Side-chain replacements in a minibinder against a YqcC-like domain-containing protein

Target, YqcC-like domain-containing protein: MYQQTQAYLNQLSALLKKHEMWQSTPIEAHKLQSQVPFCHDTMAFDQWLQFVFIETIQQLITLEQPLPRNFAIAPMAEMFLVGKAGAEHVIALLSELDAFLGEAND

Starting binder: SKSLSQLLRDFTLYALMMDTESGMEFVMEVKRKGREAMERLLDFVAELLEYYAEYKEEESQEFLKEVMEYGKKVLKESQ

The two are predicted to dock like this:
Amino acid sequence: MYQQTQAYLNQLSALLKKHEMWQSTPIEAHKLQSQVPFCHDTMAFDQWLQFVFIETIQQLITLEQPLPRNFAIAPMAEMFLVGKAGAEHVIALLSELDAFLGEAND
Amino acid sequence: SKSLSQLLRDFTLYALMMDTESGMEFVMEVKRKGREAMERLLDFVAELLEYYAEYKEEESQEFLKEVMEYGKKVLKESQ
Repeated sequence: MYQQTQAYLNQLSALLKKHEMWQSTPIEAHKLQSQVPFCHDTMAFDQWLQFVFIETIQQLITLEQPLPRNFAIAPMAEMFLVGKAGAEHVIALLSELDAFLGEAND
Repeated sequence: SKSLSQLLRDFTLYALMMDTESGMEFVMEVKRKGREAMERLLDFVAELLEYYAEYKEEESQEFLKEVMEYGKKVLKESQ
């Protein structure tokens, strides 16, 4: 389970880089102080994927903590990435991740 | 101890990722920070519900509605 989730995170990073949705510099610390879902007031959704989503899931893997079973991030990616070049590829990968984590056995 | 902003960033992921029991542990951490923190959580959850209602994502709505009900009860009892 962790091995496949790590593979999804690696593919997500590669897709974000391929489609010019990857920031090569660190995010400004104040942008992480948002009190709004997806940090919508301080960063774009692709930045949230890079600096919050990927980082948090990676930490769960590294610390061997429980992974989610009712995962639904692809709908939000579909909503927030409308009109970005390459968004359909990111959304498709996130749909696969949602399905994989939702099918994980007890 | 995490700041409220850190908890809310984590909560977005847990609201997307967790069943009701696991998600409530994050709600309890916000409760320990006091009434104002809980009010911010409920504003946050209300916004999440608007997103998931537009996308018709029922499972995420059920968890978020339970958080709303619990948080309102907590605020009423803390007056």

Nothing here is measured: all structures and effects on binding are computed predictions.

1. Binder Met18, in a loop, grazes target Asn70, and Ser60 in helix 4 grazes target Ala72. What do Met18→His and Ser60→Trp mean for binding? Result: Greatly reduced predicted binding, so the starting design remains the current lead. No reliable pose emerges, and such light original contacts do not explain the loss.

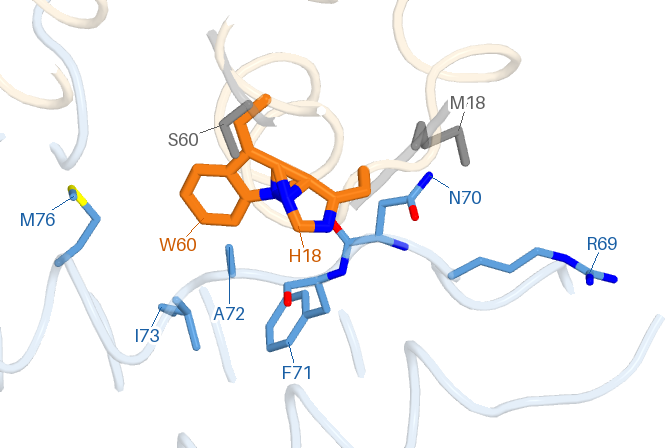
Met18→His and Ser60→Trp overlaid on the lead's pose near target Asn70 and Ala72, with old side chains gray, new ones orange and target residues blue. Only one of the repeated predictions is pictured each time, with dashes for its possible hydrogen bonds; the text counts only contacts that most of the models share.

2. In binder helix 1, Leu8 touches target Gln35, while Arg9 lies against target Leu32, Cys39 and Val52 and hydrogen-bonds to the Leu32 backbone. Do Leu8→His and Arg9→Tyr improve affinity? Result: No, much poorer predicted affinity. The binder cannot be placed confidently; rings may fit here less well than the original side chains.

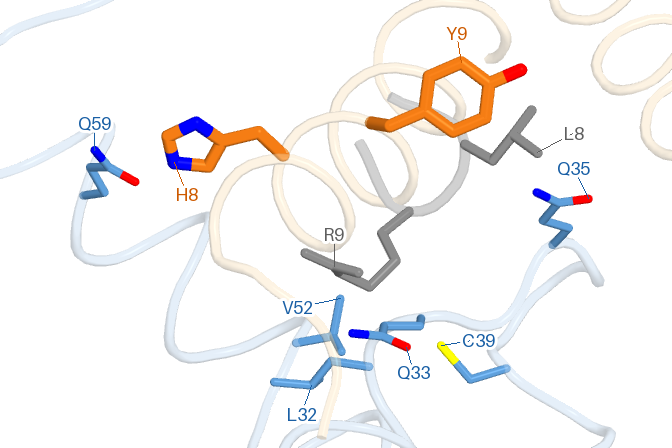
Leu8→His and Arg9→Tyr overlaid on the lead's pose near target Leu32 and Gln35.

3. Binder Met17 in helix 1 contacts target Ile57, Pro68 and Phe71 and shares a backbone hydrogen bond with target Arg69. Glu59 in helix 4 hydrogen-bonds to target Asn70. How does affinity change with Met17→Ala and Glu59→Asp? Result: Predicted affinity falls sharply. The pose is uncertain, but the shorter aspartate may fail to reach Asn70.

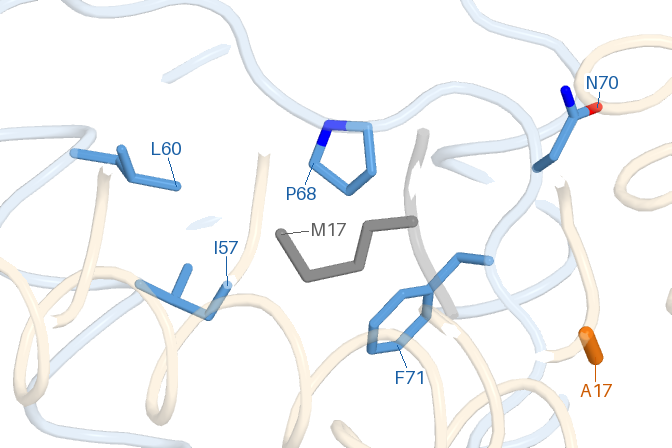
Met17→Ala overlaid on the lead's pose near target Ile57, Pro68 and Phe71.

4. Binder Met17 still meets target Ile57, Pro68 and Phe71, while Phe26 in helix 2 has no lasting target contact. What is the outcome of Met17→Ala with Phe26→Val? Result: A large predicted improvement, making this the current lead. Ala17 keeps Pro68 and Phe71 but loses Ile57 and the bond to target Arg69, while binder Leu16 gains Phe71. Alanine may let the helix settle differently, but the previous variant also carried it, so the accompanying replacement matters.

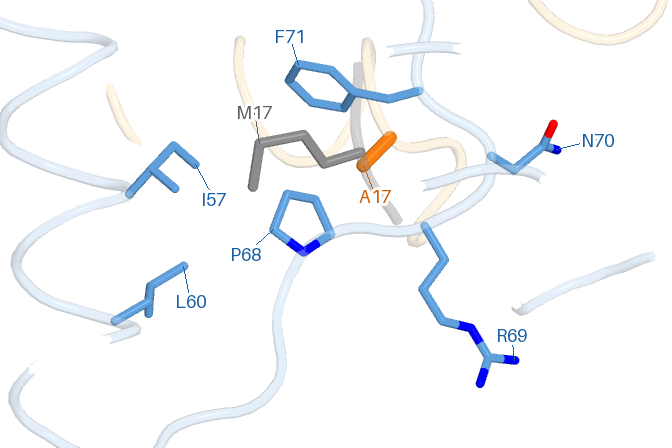
Met17→Ala beside target Ile57, Pro68 and Phe71.

5. In binder helix 1, Ser5 touches target Gln33, and Ala17 touches target Pro68 and Phe71. What follows for binding from Ser5→Thr and Ala17→Leu? Result: Greatly reduced modelled binding. Thr5 adds a hydrogen bond to target Gln35, but Leu17 finds no new partner and binder Leu16 loses Phe71. The bulkier leucine may push its neighbour away.

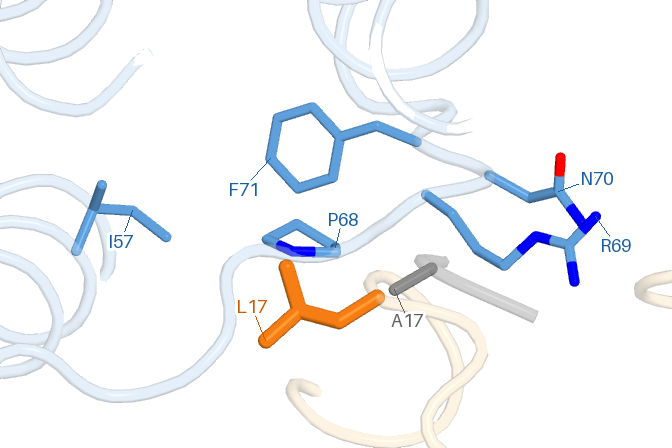
Ala17→Leu beside target Pro68 and Phe71.

6. Binder Thr12 in helix 1 rests on target Phe38, and Phe44 in helix 3 covers target Gln35, Val36 and Pro37. Do Thr12→Tyr and Phe44→Leu give better affinity? Result: No, computed affinity is far poorer. There is no dependable pose; tyrosine may crowd this target loop while leucine covers less of it.

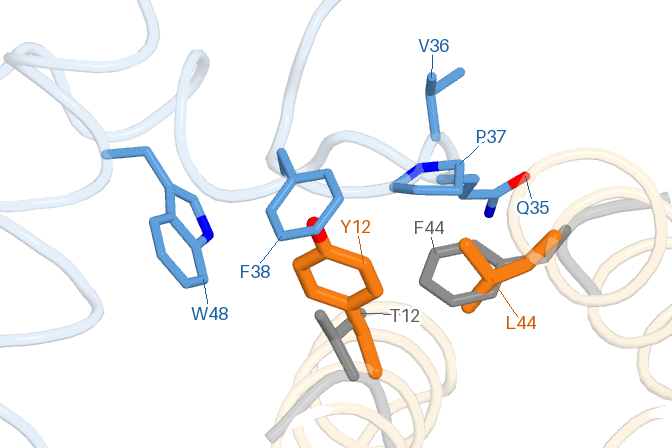
Thr12→Tyr and Phe44→Leu overlaid on the lead's pose near target Pro37 and Phe38.

7. In binder helix 3, Arg40 brushes target Gln35 and Tyr55 leans on target Pro75. How does affinity respond to Arg40→Ser and Tyr55→Phe? Result: Predicted affinity falls. Ser40 still brushes Gln35, and Phe55 keeps Pro75 while adding target Met76 and Met79, so the contacts leave the decline unexplained.

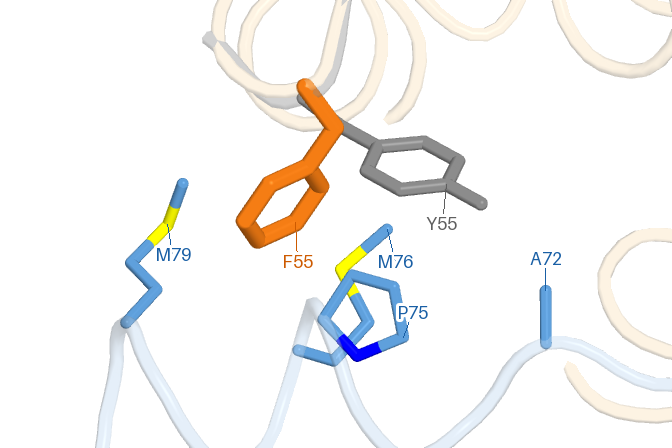
Tyr55→Phe beside target Pro75, Met76 and Met79.

8. In binder helix 1, Leu4 just reaches target Gln35, and Ala17 sits against target Pro68 and Phe71. What comes of Leu4→Thr with Ala17→Leu? Result: A large reduction in predicted binding, with no convincing pose. Both Leu17 variants fare badly, suggesting that its branched bulk fits poorly, though neither tests it alone.

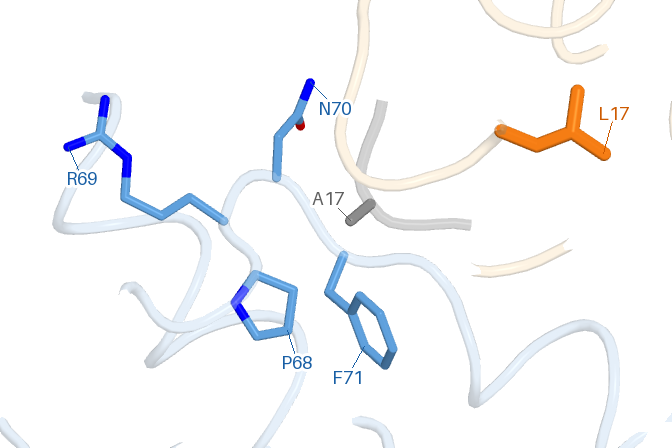
Ala17→Leu overlaid on the lead's pose near target Pro68 and Phe71.

9. In binder helix 3, Phe44 spans target Gln35 to Pro37, and Glu54 touches target Met79. What do Phe44→Trp and Glu54→Ile do to binding? Result: Predicted binding is much reduced. Trp44 keeps the same partners, Ile54 loses Met79, and binder Leu8 loses Gln35. The larger ring may nudge helix 1 away from the target loop.

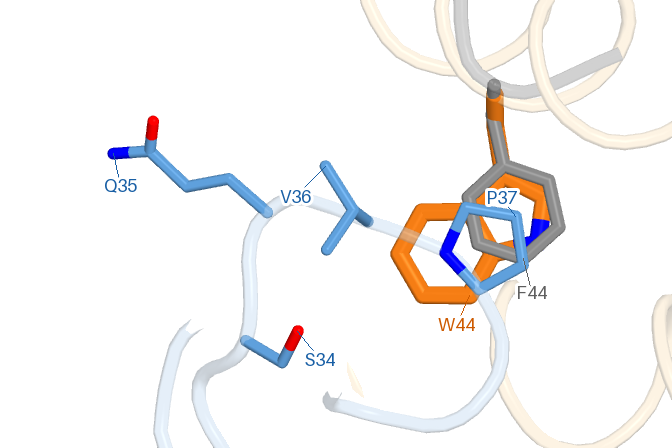
Phe44→Trp beside target Gln35, Val36 and Pro37.

10. Binder Arg9 hydrogen-bonds to the target Leu32 backbone, while Phe44 and Glu47 in helix 3 both contact target Pro37. Do Arg9→Met, Phe44→Leu and Glu47→Ser raise affinity? Result: No, expected affinity is far poorer. No trustworthy pose is found. Methionine's side chain cannot donate a hydrogen bond, and the two smaller residues may leave Pro37 exposed.

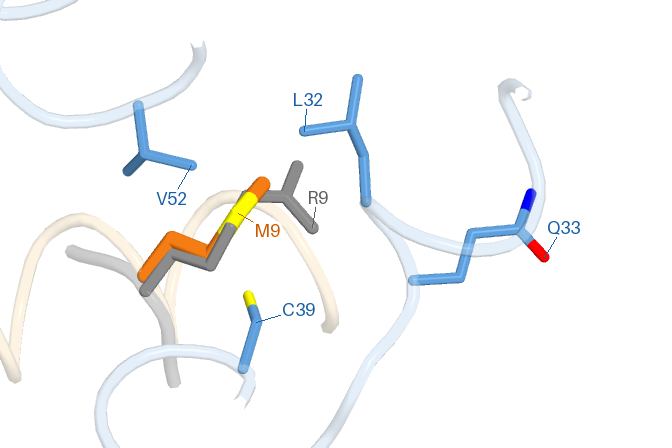
Arg9→Met with target Leu32, Cys39 and Val52.

11. Binder Met18 now rests against target Asn70, and Glu47 against target Pro37. How does affinity shift with Met18→Thr and Glu47→Tyr? Result: Predicted affinity falls steeply. The binder's placement is unresolved, though a rigid tyrosine may be too bulky beside Pro37.

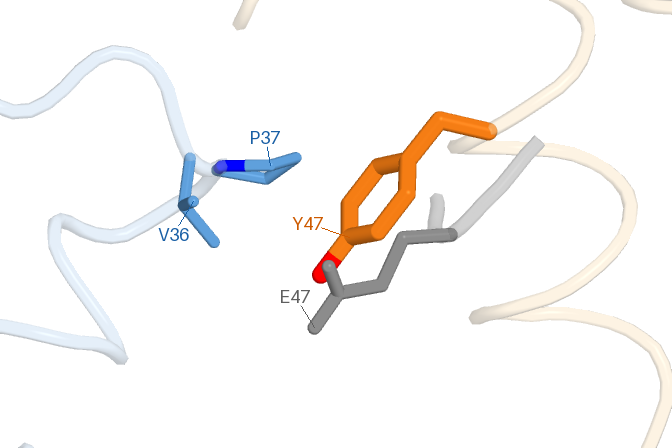
Glu47→Tyr with target Val36 and Pro37.

12. Binder Phe44 lies across target Gln35, Val36 and Pro37, while binder loop residue Lys56 has no consistent target partner. What is the outcome of Phe44→His and Lys56→Leu? Result: A predicted improvement, and both pass into the current lead. His44 keeps Val36 and Pro37 and hydrogen-bonds to the Gln35 backbone. Leu56 grazes target Met76, and binder Tyr52 gains target Pro37, Phe38 and Met79. A compact ring that donates a hydrogen bond plausibly suits this target loop, although either replacement could be responsible.

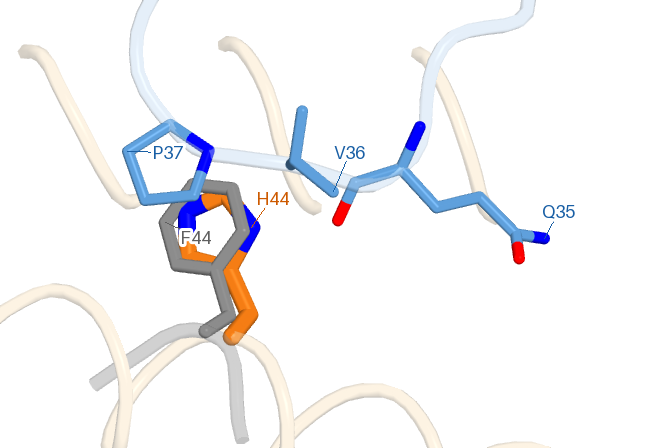
Phe44→His beside target Gln35, Val36 and Pro37.

13. Binder Leu13 in helix 1 contacts target Trp48 and Thr56. In the binder's loops, Met18 touches target Asn70 and Glu57 has no stable partner. What do Leu13→Ile, Met18→Ala and Glu57→Gln mean for binding? Result: Enhanced predicted binding, and this variant becomes the current lead. Ile13 adds target Phe53 and Phe71, while Ala18 only skims Asn70. Gln57 hydrogen-bonds to the Asn70 backbone and touches target Ala72. Fuller hydrophobic packing and the new bond may both help, but neither is tested separately.

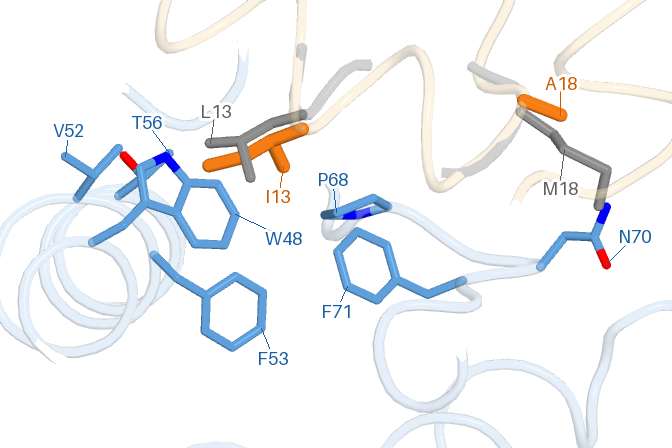
Leu13→Ile and Met18→Ala with target Trp48, Phe53, Asn70 and Phe71.

14. Binder Leu8 and Arg40 both touch target Gln35, and Ala17 faces target Pro68 and Phe71. Do Leu8→Tyr, Ala17→Lys and Arg40→Trp improve on the current lead? Result: No, much poorer predicted affinity. No credible pose appears. Lysine may bring charge into a nonpolar patch, and two large rings may crowd Gln35.

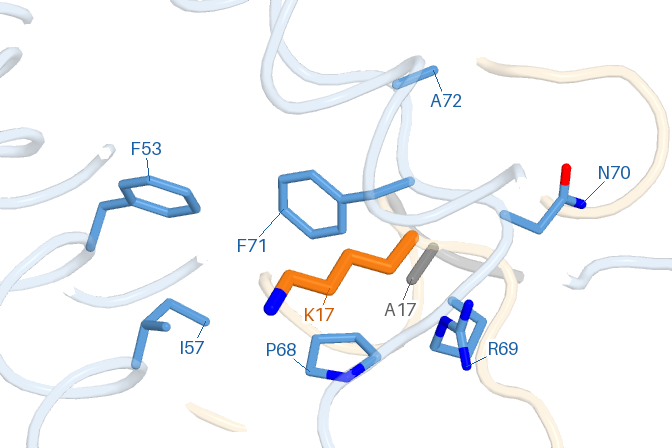
Ala17→Lys overlaid on the lead's pose near target Pro68 and Phe71.

15. Binder Arg9 and His44 hydrogen-bond to the backbones of target Leu32 and Gln35, respectively. How does affinity change with Arg9→Tyr and His44→Ser? Result: Predicted affinity falls a long way. Tyr9 preserves arginine's contacts, including the hydrogen bond, whereas Ser44 loses its bond and target Val36, retaining only target Pro37. Losing the histidine ring is a plausible cause, though losing arginine's charge may also matter.

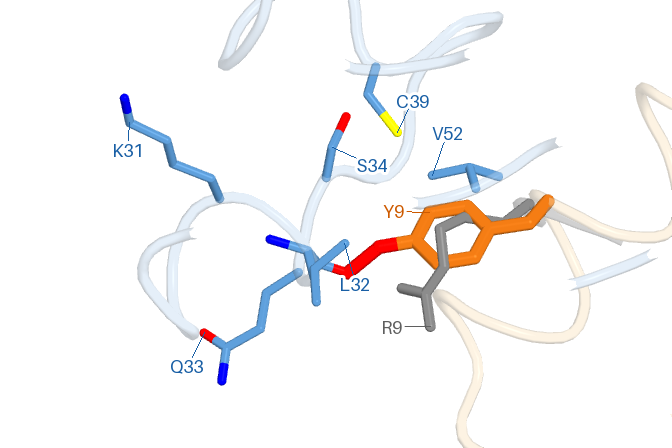
Arg9→Tyr beside target Leu32, Cys39 and Val52.

16. Binder Thr12 touches target Phe38, and Leu48 in helix 3 touches target Pro37. What comes of Thr12→Phe and Leu48→Met? Result: A large reduction in modelled binding. Met48 keeps Pro37, but Phe12 trades Phe38 for target Val36 and Pro37, and binder Ile13 and Leu16 both lose target Phe71. A ring at position 12 may shift helix 1, consistent with the earlier tyrosine variant.

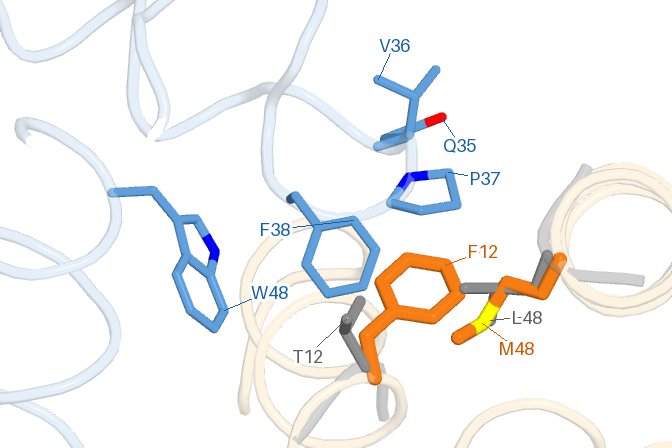
Thr12→Phe and Leu48→Met beside target Val36, Pro37 and Phe38.

The best design overall is variant 13, predicted to bind far better than the start. It carries Leu13→Ile, Met17→Ala, Met18→Ala, Phe26→Val, Phe44→His, Lys56→Leu and Glu57→Gln.

Final binder: SKSLSQLLRDFTIYALAADTESGMEVVMEVKRKGREAMERLLDHVAELLEYYAEYLQEESQEFLKEVMEYGKKVLKESQ

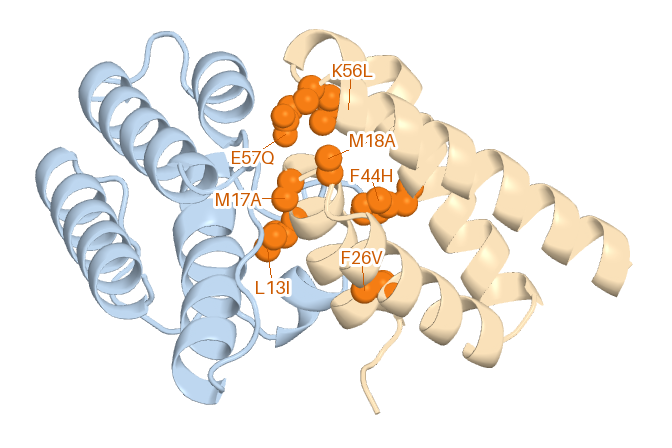
The final complex, with the target pale blue, the binder pale orange and side chains that differ from the start as orange spheres.

The predictions favor an interface carried by binder helices 1 and 3, though every variant combines replacements, so individual preferences are inferred. On helix 1, they favor a long Arg9 reaching the target Leu32 backbone, a small Thr12 against target Phe38, and nonpolar Ile13, Leu16 and Ala17 around target Phe71.

On helix 3, they favor a compact, hydrogen-bonding ring at position 44 for the target Gln35 backbone, Glu47 and Leu48 against target Pro37, and aromatic Tyr52 and Tyr55 over target Met76 and Met79. In the binder's next loop, nonpolar Leu56 meets target Met76, and Gln57 offers an amide to the target Asn70 backbone.

The predictions disfavor variants with rings at binder positions 8, 9, 12 or 47, leucine or lysine at 17, and leucine, serine or tryptophan at 44. An added contact is not enough in itself, particularly when helix 1 loses its hold on target Phe71.